Biochemist: The target is holo-[acyl-carrier-protein] synthase: MIEGIGVDIVAIERIKKMYEKFGRKFLERLFTEKEINYSFNHSNPFPHLAARFAAKEAIIKALKKPDGLNLKDIEIINSSDGSPVVKIGKIYNKKIFLSISHEKTHTVALALVVDVKS

The starting minibinder is: MLEKAERLAEDLIENAEEMTRKERKRTAKRALKAFKKAKKEAEENGGEEEYERRKRTIEWRADLEMMRYGREKPEIAEDFLDFANEL

Co-folded model of the target and the binder:
Amino acid sequence: MIEGIGVDIVAIERIKKMYEKFGRKFLERLFTEKEINYSFNHSNPFPHLAARFAAKEAIIKALKKPDGLNLKDIEIINSSDGSPVVKIGKIYNKKIFLSISHEKTHTVALALVVDVKS
Amino acid sequence: MLEKAERLAEDLIENAEEMTRKERKRTAKRALKAFKKAKKEAEENGGEEEYERRKRTIEWRADLEMMRYGREKPEIAEDFLDFANEL
């Protein structure tokens, strides 16, 4: 059963400007070390950071705003085939589907939360 | 004490644009002090899970305010960044 859906669109420049102003302390509020390292292994890290921020926002919207969950508690990593994978600590009986798309200036993420039977 | 800490944080969140930077920093400092006391109370009374859940909700709201103000009002954004980091 679909429990929730969330969508978010993020201007890549927004993330870039925040980093230029506040440096790594900004990134550490929103992203895990794995996410930061992955992004900065690219020549342009900001599309990757923006994608992760959009994904986290979409997931929070889809989860009916669970108390005590912060953006850093949601980790977006890539599987061996390059597709995004969501890691969240305490998520019981739920599966999260995530799709990310981007172009030069913006990224969009869609999250679908499905209640699964044990 | 947790209710007081939350109220002070909410005052900061809701009124940031109407405050001077000194007022924001003062309110943040009061909120942080109240959270510290609330943490000690939770440790003494077995309320640590409730404390963490409610504190982390405030952290998340502060992070969102940081992002909201980031382009247009960077002093406000930085004050929320600092507040969240000190929680």

Structural biologist: Every structure and outcome here is a computed prediction, with no experimental confirmation.

Biochemist: The first candidate changes the binder from R to K at position 71 and E to L at position 78. R71's backbone hydrogen-bonds to target K21, while E78 touches target F22 and salt-bridges target K25. Would this count as affinity maturation?

Structural biologist: No, predicted affinity stays flat, so the starting design remains the incumbent. K71 keeps the backbone bond and L78 still touches target F22. The lost salt bridge seems dispensable.

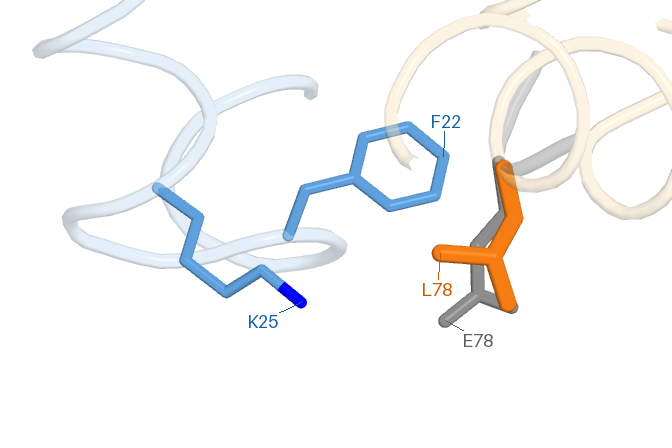
E to L at position 78 beside target F22 and K25, with the old side chain gray, the new one orange and target residues blue. Dashes in these pictures mark polar contacts in a single prediction; only those that persist from model to model count as bonds in the text.

Biochemist: Next, A to G at position 84 and N to S at position 85, both hydrogen-bonded to target R29. True or false: the candidate binds less well than the incumbent.

Structural biologist: False; it is predicted to bind about as well, and the incumbent stays. G84 keeps the backbone bond while S85 hardly reaches the target, suggesting N85's bond is not essential.

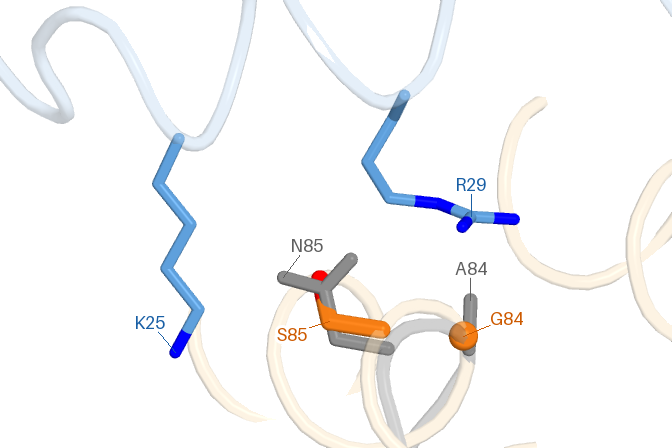
A to G at position 84 and N to S at position 85, near target K25 and R29.

Biochemist: Binder A84, in helix 4, also rests against target R29. Will A to L at position 84 let the binder engage more strongly?

Structural biologist: No, far less strongly in the prediction. L84 touches target R29, but the hydrogen bonds from positions 84 and 85 disappear, as do L81's and D82's contacts with target K25. The extra bulk probably pushes this helix end away.

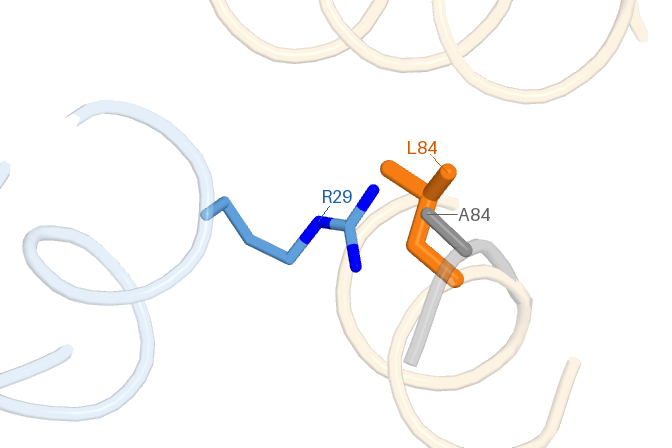
A to L at position 84, beside target R29.

Biochemist: Does binding survive G to V at position 70 with A to R at position 84? Loop residue G70 grazes target M18 and K21, and A84 holds target R29.

Structural biologist: No, predicted binding weakens. V70 reaches target R14, M18 and F53, but the binder shifts and its R53 loses target D67. R84 brings positive charge against target R29. Either the shift or the repulsion could be responsible.

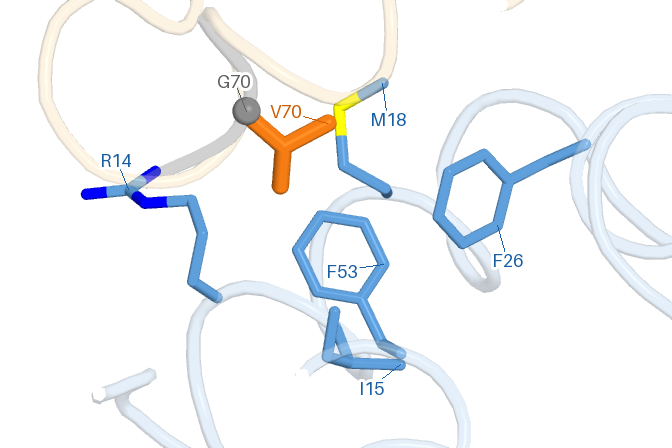
G to V at position 70 near target R14, M18 and F53, with the old binder laid onto the new pose.

Biochemist: Binder M66, in helix 3, nestles among target M18, F26, R29 and L30. Would M to G at position 66 mature affinity?

Structural biologist: No, predicted affinity erodes severely, and the binder cannot be placed reliably. Glycine probably leaves this largely hydrophobic patch unfilled, and may loosen the helix too.

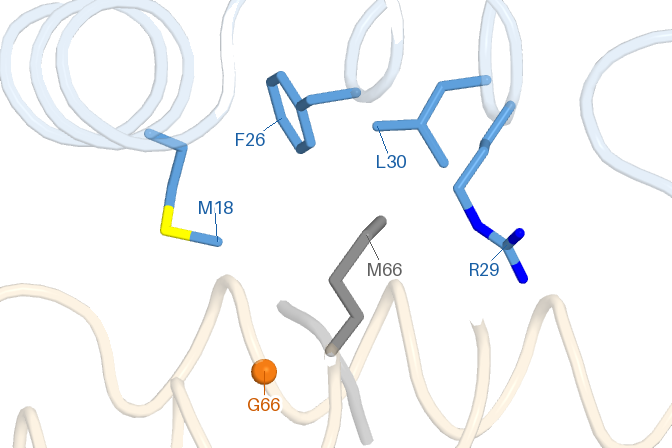
M to G at position 66, among target M18, F26, R29 and L30.

Biochemist: Take E to D at position 78 and N to H at position 85. E78 contacts target F22 and K25; N85 bonds to target R29. True or false: binding falls below the incumbent's.

Structural biologist: True, it is predicted to bind less well. D78 keeps target F22 but loses the salt bridge, and H85 leans on target K25 instead of bonding to R29. Similar losses are tolerated in earlier candidates, so the contacts don't explain this.

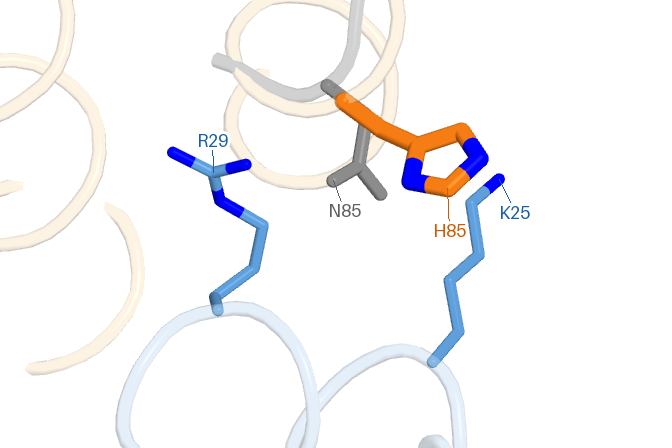
N to H at position 85, near target K25 and R29.

Biochemist: Binder R53 salt-bridges target D67, and binder E59 hydrogen-bonds to target N70. Will R to Y at position 53 with E to D at position 59 strengthen engagement?

Structural biologist: No, modelled binding is much weaker, with no trustworthy placement to read contacts from. Removing a charge and shortening a side chain may release that target loop, but their effects can't be separated.

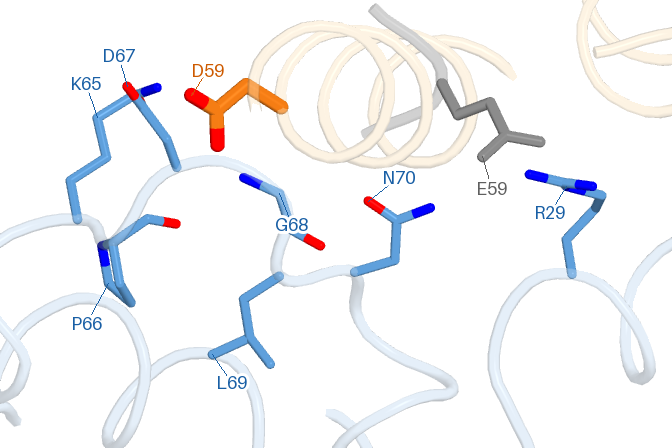
E to D at position 59 near target R29 and K65 through N70, with the variant laid onto the earlier design's pose.

Biochemist: Does binding come through R to K at position 53 and R to Q at position 56 intact? R53 pairs with target D67; R56 bonds to target G68's backbone, touches N70 and salt-bridges D73.

Structural biologist: No, it is expected to weaken. Both new residues only brush the target, and binder M67 loses target M18. Arginine's reach and hydrogen bonding likely matter at one or both positions.

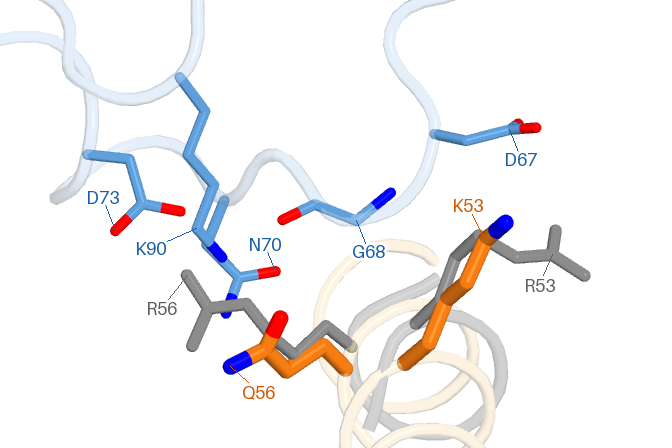
R to K at position 53 and R to Q at position 56, near target D67, G68, N70 and D73.

Biochemist: Would R to S at position 56 with G to P at position 70 mature affinity? R56 grips target G68, N70 and D73, while G70 skims target M18 and K21.

Structural biologist: No, computed affinity drops sharply. S56 touches target G68 and bonds to N70, but loses the backbone bond and salt bridge. P70 meets target M18, and binder A77 leaves target F22. The missing arginine, a stiffened loop or both may be to blame.

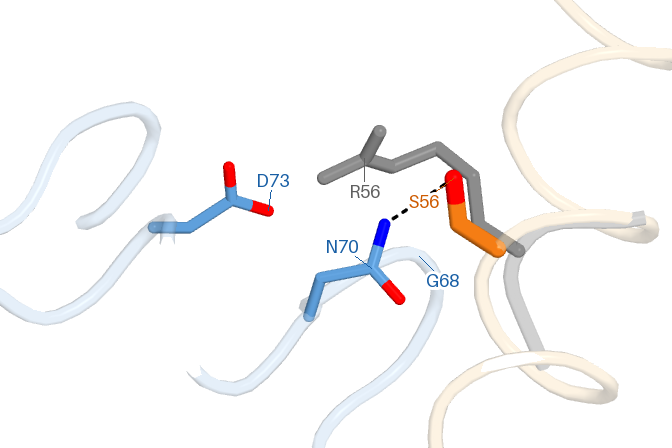
R to S at position 56, near target G68, N70 and D73.

Biochemist: Now D to E at position 63 and R to H at position 71. D63 salt-bridges target R29, and R71's backbone bonds to target K21. True or false: the candidate no longer matches the incumbent.

Structural biologist: True, predicted binding is poorer. E63 keeps the bridge and adds target L30, H71 trades target K21 for K17, and binder M66 loses target R29. The longer acid might crowd M66, though neither substitution is isolated.

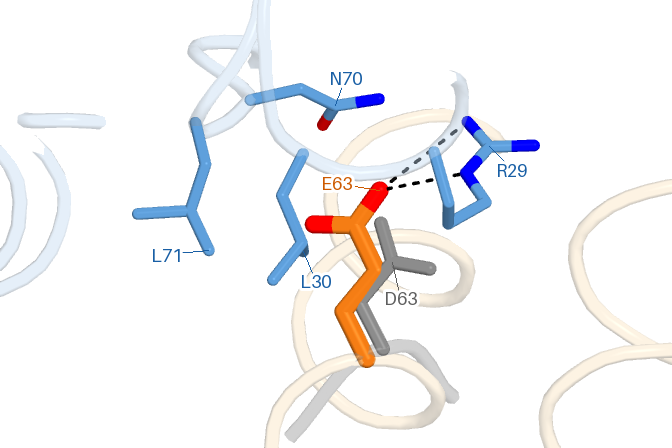
D to E at position 63, near target R29, L30, N70 and L71.

Biochemist: Binder W60 lies against target I60 and K65, and N85 bonds to target R29. Will W to R at position 60 and N to R at position 85 make the binder engage more strongly?

Structural biologist: Yes, more strongly by prediction, and this becomes the incumbent. R60 hydrogen-bonds to the backbone of target P66 and L69 and touches N70. R85 lies along target K25 and R29, despite the like charge. Arginine suits a loop's exposed carbonyls, a plausible reason for the gain, but the credit belongs to the pair.

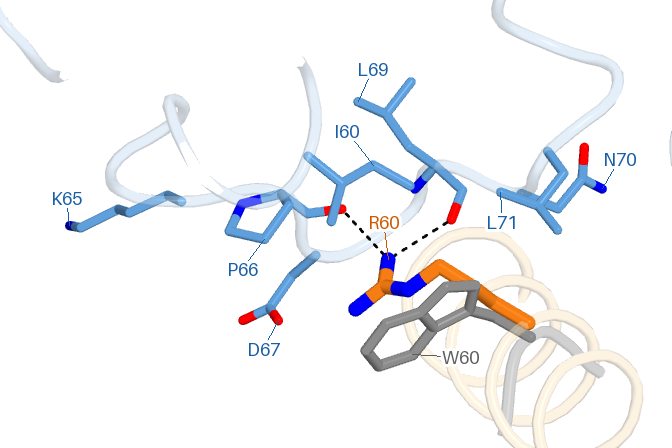
W to R at position 60, near target I60, K65, P66, L69 and N70.

Biochemist: In this incumbent, M66 touches target M18, F26 and L30; M67 touches those plus target R14 and F53. Does binding survive M to V at both positions 66 and 67?

Structural biologist: No, modelled binding weakens. V66 meets target F22 and F26, and V67 keeps target R14, F26 and F53, but neither reaches M18 or L30. Valine is probably too short, and it suits helices less well.

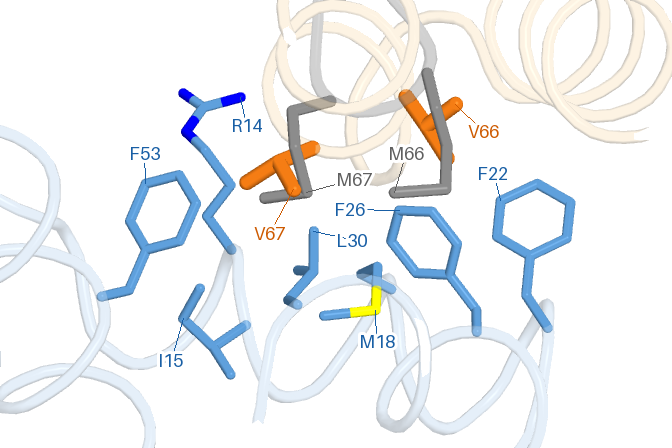
M to V at positions 66 and 67, among target R14, M18, F22, F26, L30 and F53.

Biochemist: Would R to M at position 56 with R to K at position 60 be affinity-maturing? Both arginines bond to the target loop's backbone, and R56 also pairs with target D73.

Structural biologist: No, predicted affinity erodes. M56 merely rests on target G68, and K60 makes little contact. Keeping a positive charge at position 60 apparently isn't enough to preserve its bonds here.

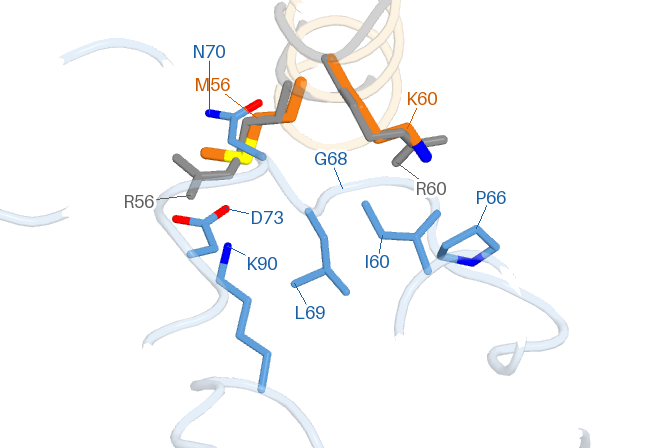
R to M at position 56 and R to K at position 60, near target P66, G68, L69 and D73.

Biochemist: Binder A84 now touches target R29 without a hydrogen bond. True or false: with A to Y at position 84, binding falls short of the incumbent's.

Structural biologist: True, and by a wide predicted margin. Y84 touches target R29, but binder R85 no longer does. As with leucine, there seems to be too little room.

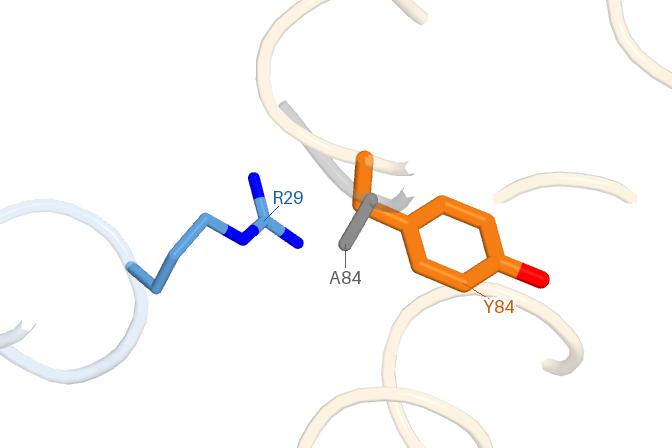
A to Y at position 84, beside target R29.

Biochemist: Will D to S at position 63, replacing the salt-bridge partner of target R29, tighten engagement?

Structural biologist: No, it is expected to engage about as strongly, so D63 stays. S63 scarcely contacts the target, but binder E59 picks up a bridge to target R29, which may compensate.

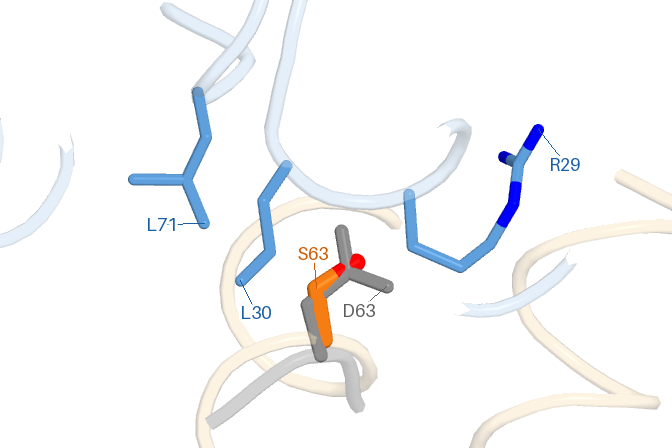
D to S at position 63, near target R29, L30 and L71.

Biochemist: Does binding survive A to G at position 84 alone, where the alanine sits against target R29?

Structural biologist: Yes, and predicted binding improves, making this the incumbent. G84 forms a backbone hydrogen bond to target R29, and binder R56 regains target N70. Losing the methyl likely allows a closer approach. The earlier flat result with glycine comes alongside S85 and W60, so context seems to matter.

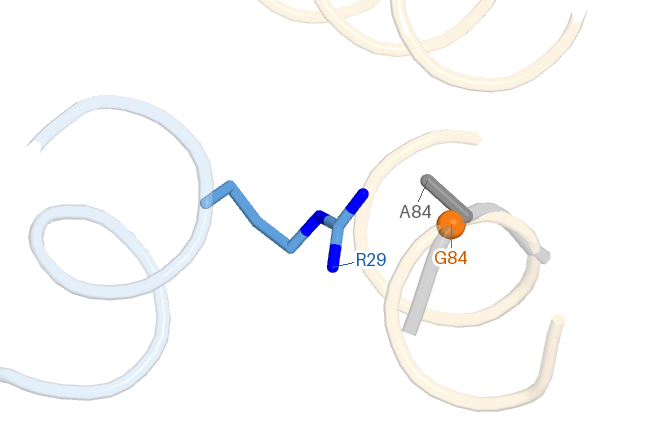
A to G at position 84, beside target R29.

Biochemist: Would Y to V at position 69 with R to P at position 71 mature affinity? Neither old residue has a steady target contact in this incumbent.

Structural biologist: Yes, predicted affinity matures, and both are kept. P71 settles against target R14, K17 and M18, while V69 just grazes R14. Binder L64 gains target E57 and L71, and binder R68's backbone bonds to target R14, though the methionines shed some packing and E78 its salt bridge. Proline may shape the loop to fit, but valine could contribute too.

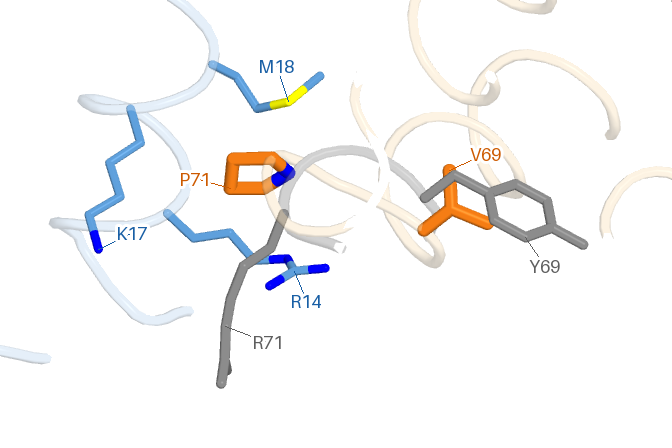
Y to V at position 69 and R to P at position 71, near target R14, K17 and M18.

Biochemist: Which design comes out best overall?

Structural biologist: That one, with predicted binding far better than the start's. It carries W to R at position 60, Y to V at position 69, R to P at position 71, A to G at position 84 and N to R at position 85.

Its sequence is: MLEKAERLAEDLIENAEEMTRKERKRTAKRALKAFKKAKKEAEENGGEEEYERRKRTIERRADLEMMRVGPEKPEIAEDFLDFGREL

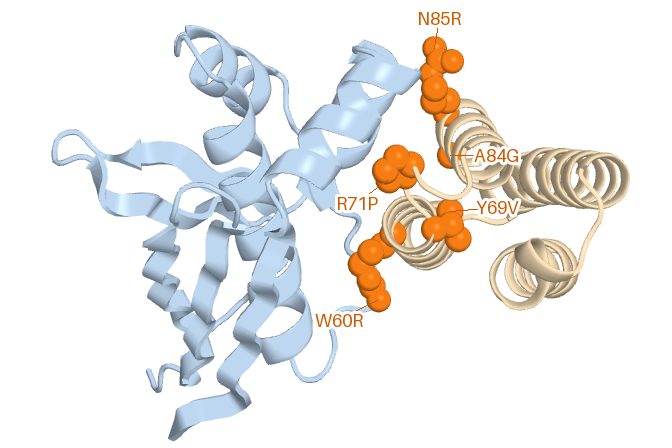
The final complex, with the target pale blue, the binder pale orange and side chains that differ from the start as orange spheres.

Biochemist: What does this target want from a binder?

Structural biologist: The predictions favor long, flexible hydrophobic side chains at binder positions 66 and 67, where methionines cover target M18, F26, L30 and F53, with binder L64 and L81 extending the patch. Beside it, they favor arginines at positions 53, 56 and 60, facing the target's P66 to N70 loop and D73, although that evidence comes from paired substitutions.

Position 84 does best when tiny, letting its backbone reach target R29. Proline at position 71, together with valine at 69, suits the target helix bearing R14 and M18. The salt bridges from positions 63 and 78 look replaceable. The predictions argue against bulk at position 84, shortening the central methionines, and giving up the arginines that hold the target loop.